Substitutions in a minibinder against ribosomal RNA large subunit methyltransferase H

The target was ribosomal RNA large subunit methyltransferase H from an Acidiferrobacteraceae bacterium.

Target sequence: MRVLVIAVGDRGPKWVTESCKTYANRLGKPWIIELKEISTERRGNNAHIGKIISAEGSRILAAIPNDYHIVALDQKGDQFTTEKLSDFFLQWTENSQNVAFLVGGPDGLSADVLEGADKVWALSQFTMASSVARLVIFEQIYRAISILRGLPYHRSSG

Starting minibinder sequence: MTPEERRRLRKRLARYVARFIVAQERGEPLAPDDAEALQAIAELLFGTRDLEEASRGLKRDLEASQ

Modelled complex:
């Protein structure tokens, strides 16, 4: 099963990327977790935010492989817990269903991306930088999958 | 065609249209397999393999599904 995190931003700080790799490497088969970074649009003088959001949205949609289940991460999405995410990962793993998690740029995800998603969830009601959001979703994926395997990392939270 | 089947096809079409847009930004042709899929889905949804006509059909469907 493949898990793809698509995030707007050419790169975060190196320590964020290394942390994401560490989470991915700890899980092992049958899960493959990957990060894909989408180029951000410039918010220069007189920027047309609607066009920028639309262009970033097209790049996100173009990056989603065929037959992936789509989870858009948006501040106004449904809240979820690590345990709820683990329940979905059980279902996705049993069905060999690949999944994409979408993280927008500074102005969020386009309406087209949100409408095309199978689920729209929130990491929190807080606004957070794309680099922080991608780290948080990687950690949550790791914790959720660890529950399925009975791995010790998640046991500290219940 | 059921409304749910139409919605699934519309979501797939939107992704292929996005791939086409990105290919145009790069000055590159859309990959042959993606181009075939785009045309096939557009034909199923709107009776046309023409991208501009399919794009207008997608917009009408989105507005009608309020």
């Amino acid at each position: 099963m493949r898990v793809l995190v698509i995030a707007v931003g050419d790169r975060g700080p190196k320590w964020v990327t290394e942390s994401c790799k560490t989470y991915a490497n700890r899980l092992g088969k049958p899960w493959i977790i990957e990060l894909k970074e989408i180029s951000t649009e410039r918010r220069g003088n007189n920027a047309h935010i609607g066009k920028i959001i639309s262009a970033e949205g097209s790049r996100i949609l173009a990056a989603i492989p065929n037959d992936y289940h789509i989870v858009a991460l948006d501040q106004k999405g449904d809240q979820f817990t690590t345990e709820k995410l683990s329940d979905f990962f059980l279902q996705w793993t049993e069905n060999s269903q690949n999944v994409a998690f979408l993280v927008g740029g500074p102005d969020g995800l386009s309406a087209d991306v949100l409408e095309g998603a199978d689920k729209v969830w929130a990491l929190s009601q807080f606004t957070m930088a794309s680099s922080v959001a991608r780290l948080v979703i990687f950690e949550q994926i790791y914790r959720a999958i660890s529950i399925l395997r009975g791995l010790p990392y998640h046991r500290s939270s219940g | 065609m059921t409304p749910e089947e139409r919605r699934r096809l519309r979501k797939r079409l939107a992704r292929y249209v996005a791939r086409f847009i990105v290919a145009q930004e790069r000055g590159e042709p859309l990959a042959p397999d993606d181009a075939e899929a785009l045309q096939a889905i557009a034909e199923l949804l709107f009776g046309t393999r023409d991208l501009e006509e399919a794009s207008r059909g997608l917009k009408r469907d989105l507005e009608a599904s309020q």

All structures and outcomes here were computed rather than measured, with each effect judged by comparing predicted interfaces.

The first design modified the binder through Arg10Phe and Leu62Ile, and its predicted affinity fell relative to the parent, meaning the best design so far. Arg10, in binder helix 1, had formed a salt bridge with target Glu115, and Leu62, in helix 3, had rested against that same glutamate. The variant could not be placed reliably on the target. Phenylalanine cannot pair with a negative charge, and isoleucine branches closer to the backbone than leucine, so either substitution could have been responsible.

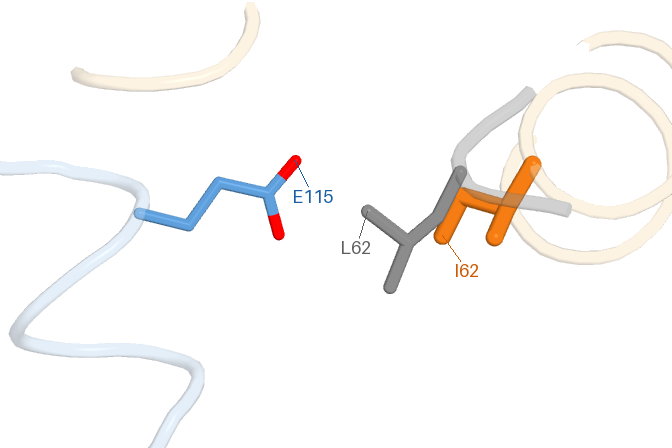
Leu62Ile near target Glu115, with the variant laid onto the parent's pose, the old side chain in gray, the new one in orange and the target in blue. Only one of the repeated predictions is pictured each time, with dashes for its possible hydrogen bonds; some don't hold up in repeat predictions, and the text doesn't count them.

For the Arg19Lys variant, the predicted strength of binding shrank. In helix 1 of the parent, Arg19 lay against target Ala62 and hydrogen bonded to a target loop, at the Ile64 backbone and at Asn66. Lysine kept the charge but gave no dependable binding arrangement, which suggested that the loop needed arginine's longer reach and its spread of hydrogen bond donors.

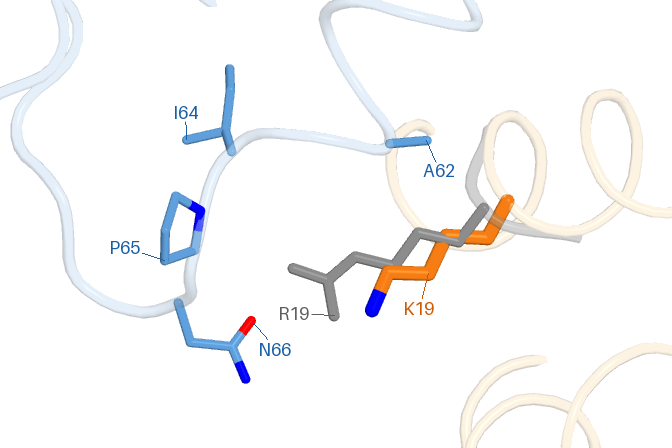
Arg19Lys with target Ala62, Ile64, Pro65 and Asn66.

Arg15Phe together with Tyr16Ser weakened predicted binding. Arg15, in binder helix 1, had nestled against target Leu61, Ile64 and Ile70 while hydrogen bonding to the Pro65 backbone, and binder Tyr16 had hydrogen bonded to target Asn66. The variant's placement was uncertain. Phenylalanine has no side-chain donor and serine may have been too short to reach, but their effects could not be separated.

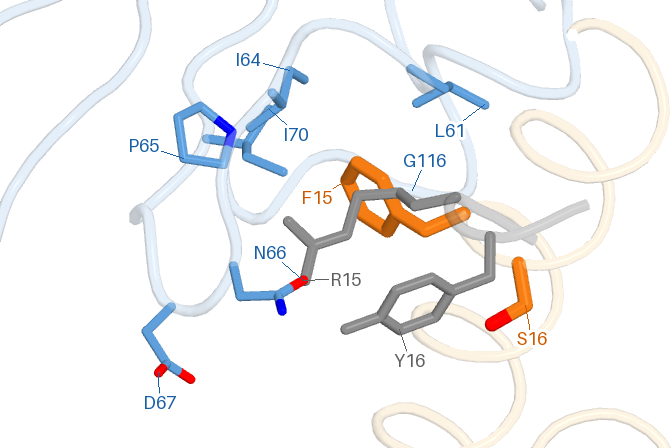
Arg15Phe and Tyr16Ser with target Leu61, Ile64, Pro65, Asn66 and Ile70.

Looking at Arg15His alone, the computed binding verdict was unfavorable. No trustworthy arrangement replaced the one in which arginine spanned the target's hydrophobic patch and the Pro65 backbone. Histidine can donate a hydrogen bond, but it is shorter and usually uncharged, so it probably could not serve both surfaces at once.

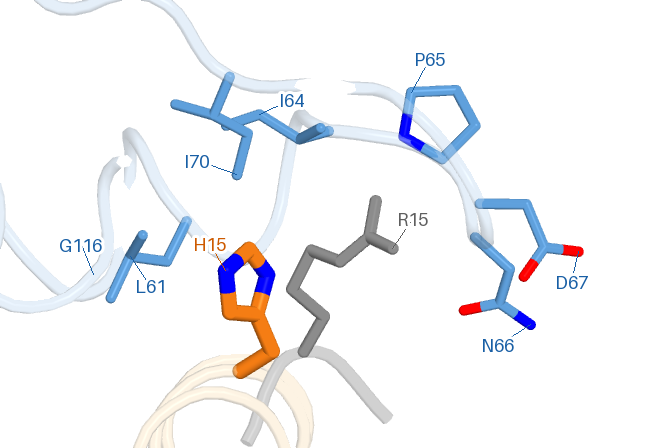
Arg15His with target Leu61, Ile64, Pro65 and Ile70.

Ala14Tyr was roughly binding-neutral in the prediction. The alanine, in helix 1, had made no steady contact, whereas the tyrosine leaned on target Ile53 and the binder shifted position. Binder Val17 also met target Ile53, binder Ile21 met target Ser58, and binder Leu58 met target Ile52. This largely hydrophobic packing brought no clear advantage, and the starting design remained the parent.

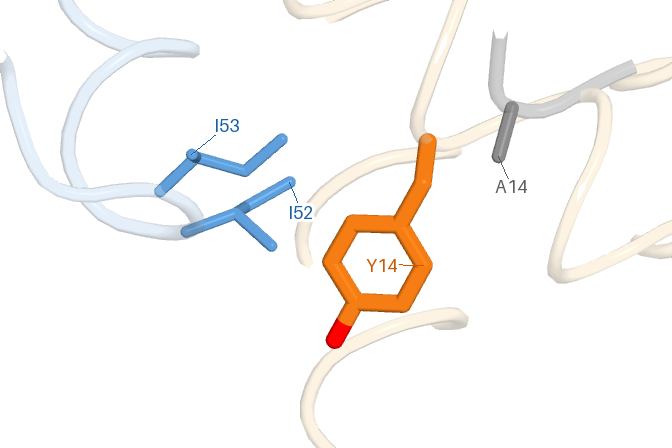
Ala14Tyr with target Ile52 and Ile53.

When the binder was modified through Arg19Ala, its modelled affinity fell. Alanine has neither the length that arginine laid against target Ala62 nor the donors it offered to Ile64 and Asn66. Losing that attachment may be why the binder found no convincing position.

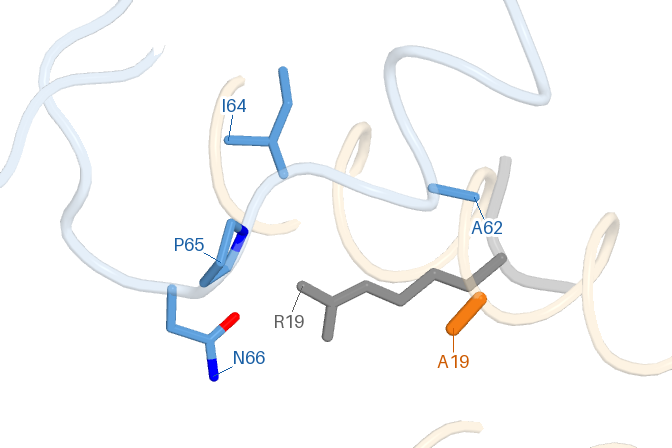
Arg19Ala laid onto the parent's pose, with target Ala62, Ile64, Pro65 and Asn66.

For the Arg19Leu variant, the expected strength of binding declined, and the complex was again poorly defined. Leucine could in principle have covered target Ala62, but its side chain cannot hydrogen bond to the neighboring loop. Hydrophobic bulk was apparently no replacement for arginine's polar tip.

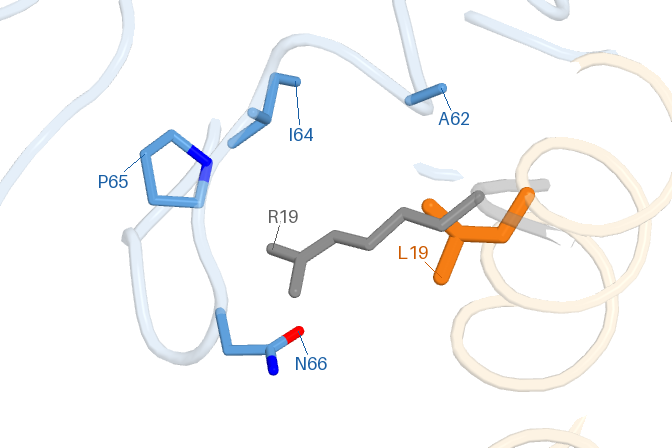
Arg19Leu with target Ala62, Ile64, Pro65 and Asn66.

Ala14Tyr combined with Glu52Ser improved predicted binding, and this design became the parent. Where alanine had lacked a steady partner, Tyr14 now lay across target Asp112, Glu115 and Gly116, and binder Leu62 gained contact with target Ala111. A glycine leaves a helix surface open, which plausibly made room for the ring. Binder position 52, in helix 3, had no steady target contact before or after. Since Ala14Tyr alone had been neutral and had sat elsewhere, Glu52Ser evidently mattered in its presence, perhaps by altering the binder's charge or shape. It was never tried alone.

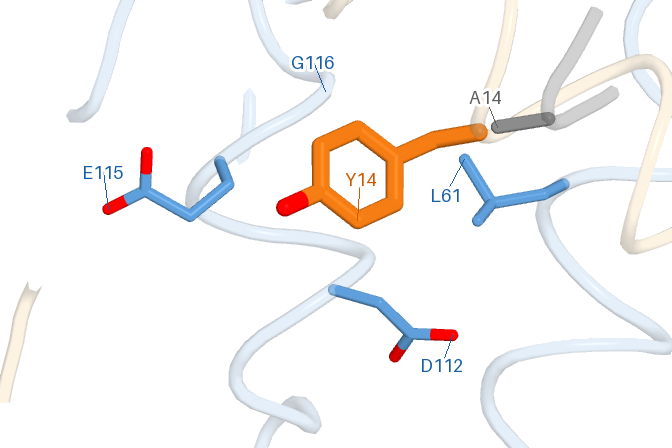
Ala14Tyr with target Leu61, Asp112, Glu115 and Gly116.

Arg15Ile, made on this new parent, was a predicted loss for binding. Arginine had touched target Leu61, Ile64 and Ile70, but isoleucine kept only Leu61. Binder Arg10 regained a salt bridge with target Glu115, and binder Tyr14 and Val17 picked up target Ile53, without making up the difference. As with phenylalanine and histidine, the replacement seemed to lack the long, flexible reach needed to cover this patch.

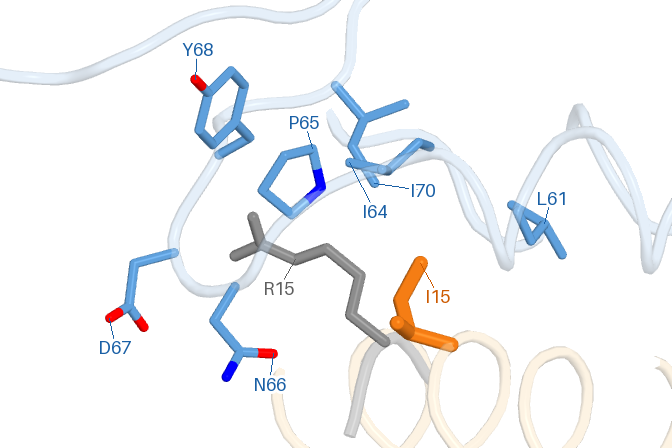
Arg15Ile with target Leu61, Ile64, Pro65 and Ile70.

The binder was next modified through Val22Leu, and its predicted affinity fell sharply. Val22, in helix 1, had fitted against Ser58, Arg59 and Ala62 on a target helix, while the leucine variant had no credible placement. Both residues are hydrophobic, so the likely problem was size or shape where the helices came close together.

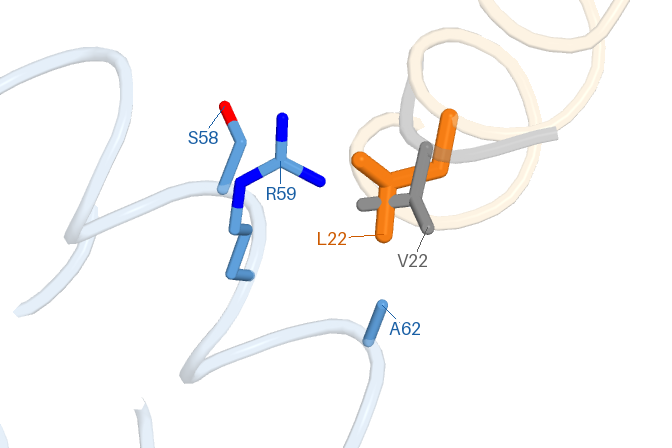
Val22Leu with target Ser58, Arg59 and Ala62.

For Arg19Leu on the parent carrying Tyr14 and Ser52, the computed strength of binding shrank. Arg19 had still been touching target Ala62 and hydrogen bonding to the Ile64 backbone and Asn66, and without it the binder's position became doubtful. The added tyrosine packing apparently did not make those bonds dispensable.

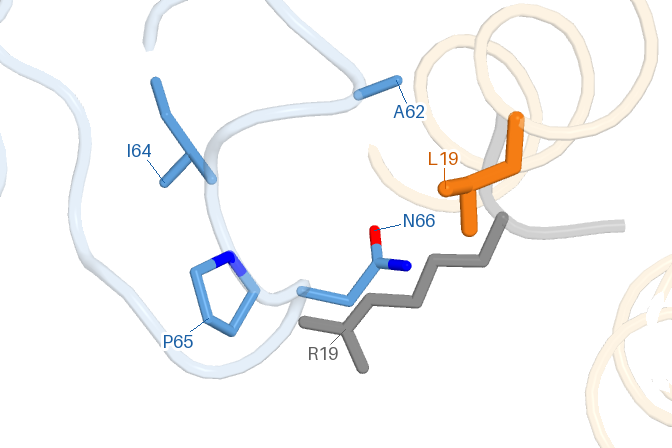
Arg19Leu beside target Ala62, Ile64, Pro65 and Asn66.

Glu25Gln greatly weakened predicted binding. Glu25, in helix 1, only grazed target Arg59 in this parent, although the pair had formed a salt bridge in the starting design. Glutamine is similar in size but neutral, and the variant could not be positioned with any certainty. Lost charge attraction was a reasonable guess, though so light a contact did not explain so large a drop.

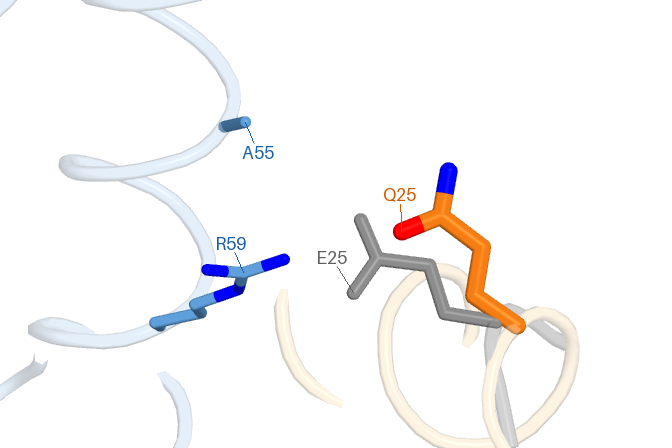
Glu25Gln laid onto the parent's pose, with target Ala55 and Arg59.

Looking at Leu62Phe, the modelled binding verdict was unfavorable. From helix 3, leucine had reached target Ala111, Asp112 and Glu115, whereas phenylalanine held no steady contact. Binder Tyr14 lost target Gly116 and, along with binder Val17, met target Ile53. Binder Arg15 left target Leu61 and Ile64 and gained a hydrogen bond to the target's Tyr68 backbone. The larger ring may have fitted poorly and disturbed the seating of helix 1.

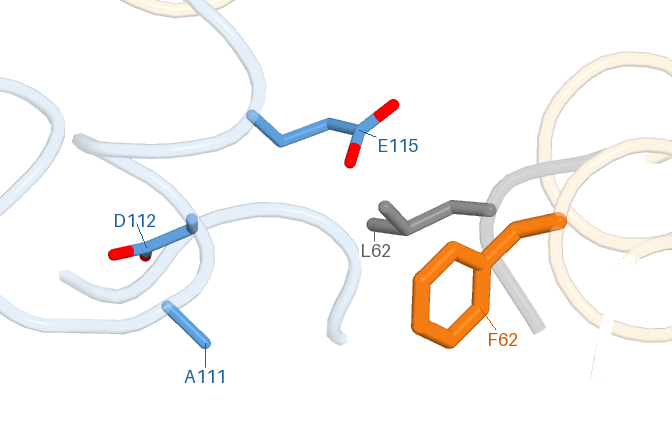
Leu62Phe with target Ala111, Asp112 and Glu115.

Arg19Lys with Val22Leu was a large predicted loss for binding. In the parent, Arg19 bonded to the target loop at Ile64 and Asn66, and Val22 sat against target Ser58, Arg59 and Ala62. The variant yielded no reliable complex. Each substitution had been unfavorable separately, and nothing suggested that either compensated for the other.

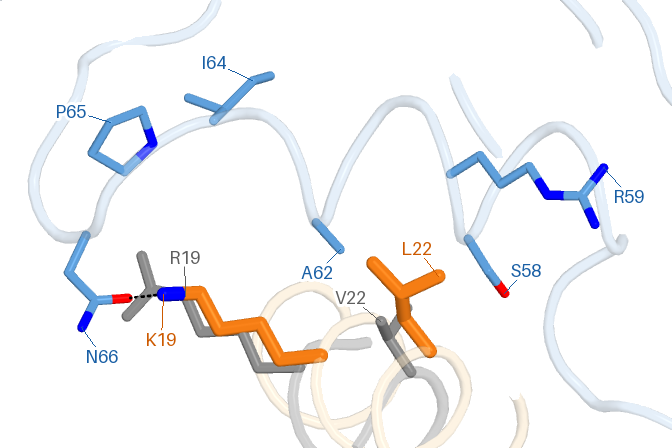
Arg19Lys and Val22Leu with target Ser58, Arg59, Ala62, Ile64 and Asn66.

With the binder modified through Lys11Val, its expected affinity dropped steeply. Lys11, in helix 1, had run along target Gly116 and hydrogen bonded to the Ala117 backbone. With valine, the binding position was left unresolved. This short, branched side chain cannot make that bond and is also less suited to a helix, and either feature could have contributed.

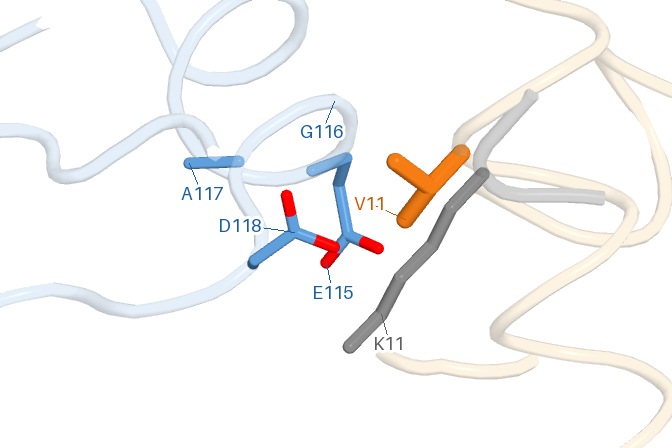
Lys11Val with target Glu115, Gly116, Ala117 and Asp118.

For the Glu25Tyr variant, the predicted strength of binding shrank markedly. The parent's glutamate had brushed target Arg59, and the variant's placement was too unsure to assign new contacts. Tyrosine and glutamine differ greatly in shape but both lack a negative charge, which supported the inference that charge mattered here.

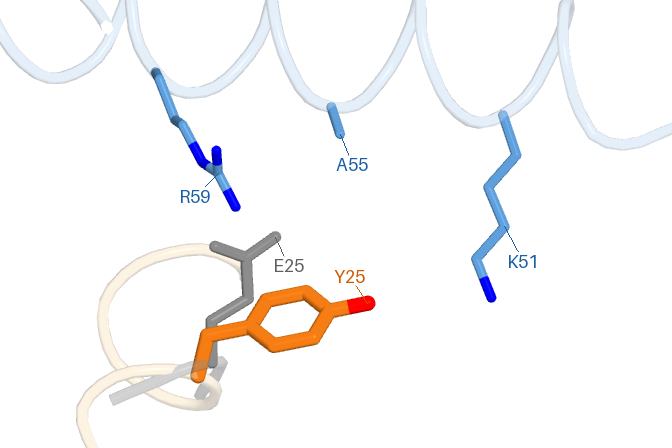
Glu25Tyr laid onto the parent's pose, with target Lys51, Ala55 and Arg59.

Asp61Glu improved predicted binding and was carried into the parent. Neither residue at this helix 3 position made steady contact with the target, so the contacts did not explain the gain. Glutamate keeps the charge and generally favors helices more than aspartate does, so it may have steadied the segment bearing binder Leu62.

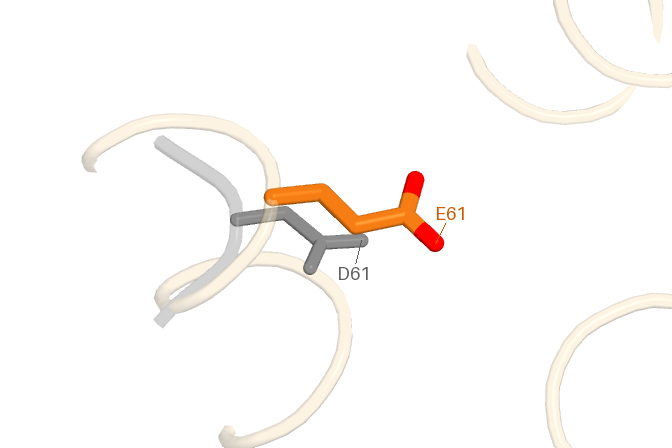
Asp61Glu, with no target residue close enough to be drawn.

Looking at Leu38Gly, the computed binding verdict was strongly favorable, and this design became the parent. Position 38, in binder helix 2, had no steady target contact as leucine or as glycine, but the salt bridge between binder Arg10 and target Glu115 returned. Removing the side chain may have let the helices settle differently. That bridge did not clearly account for so large a gain, and since glycine usually destabilizes helices, the result offered no general rule.

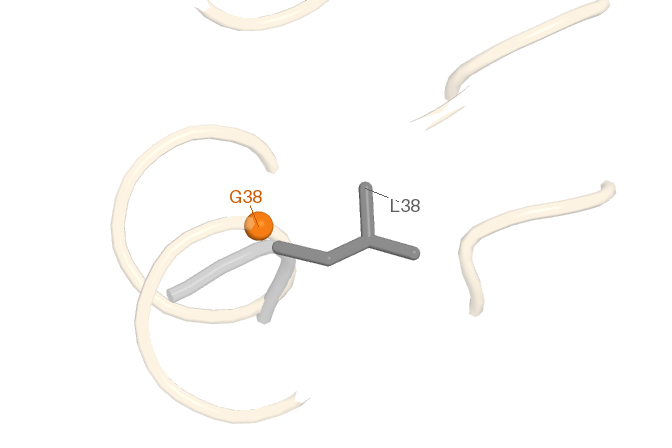
Leu38Gly, with no target residue near enough to be shown.

Arg8Ser with Ile21Val was approximately binding-neutral in the prediction, so the parent was kept. Both positions were in helix 1. Position 8 had no steady target contact either way, while valine rested on target Ser58, which isoleucine had only skimmed. Both substitutions may have mattered little, or their effects may have cancelled.

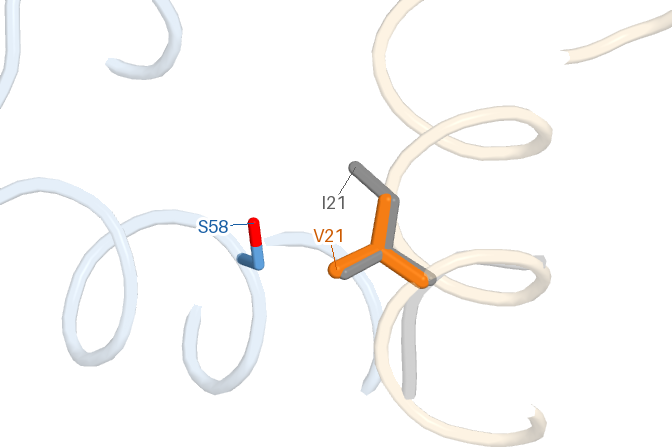
Ile21Val with target Ser58.

The best design overall carried Ala14Tyr, Leu38Gly, Glu52Ser and Asp61Glu. It was predicted to bind far better than the starting design, and its interface was modelled with confidence.

Final minibinder sequence: MTPEERRRLRKRLYRYVARFIVAQERGEPLAPDDAEAGQAIAELLFGTRDLSEASRGLKRELEASQ

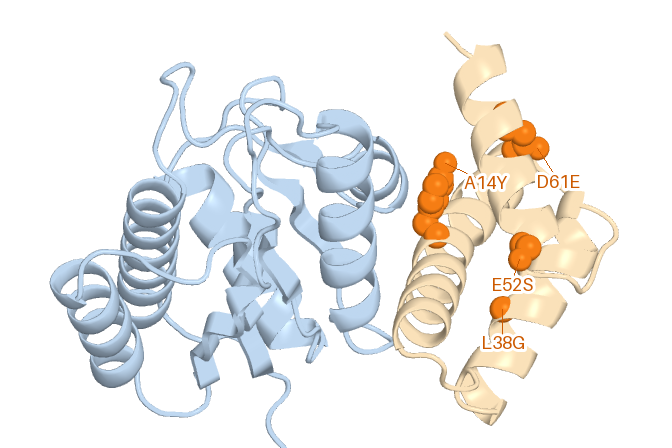
The whole final complex, with the target in pale blue, the binder in pale orange and the side chains that differ from the start as orange spheres.

The predictions favored a binder whose helix 1 carried most of the interface. At its center, Arg15 supplied a long side chain over target Leu61 and Ile70, and Arg19 supplied hydrogen bonds to the target's Ile64 backbone and Asn66. Small hydrophobic residues, Val22 and the never-varied Ala18, faced the target helix around Ser58 and Ala62, and the acidic Glu25 paired with target Arg59. On the other side of the site, the favored binder placed the long Lys11 along target Gly116 and Ala117, the Tyr14 ring over target Asp112, Glu115 and Gly116, the positive Arg10 against target Glu115, and the aliphatic Leu62 against target Ala111 and Glu115.

Away from the interface, the predictions favored Gly38 and Glu61 in the binder, along with Ser52 as a companion to Tyr14. They argued against replacing binder Arg15 or Arg19, even with lysine at position 19, against enlarging Val22 or Leu62, against removing the charge of Glu25, and against trading Lys11 for a short, branched side chain.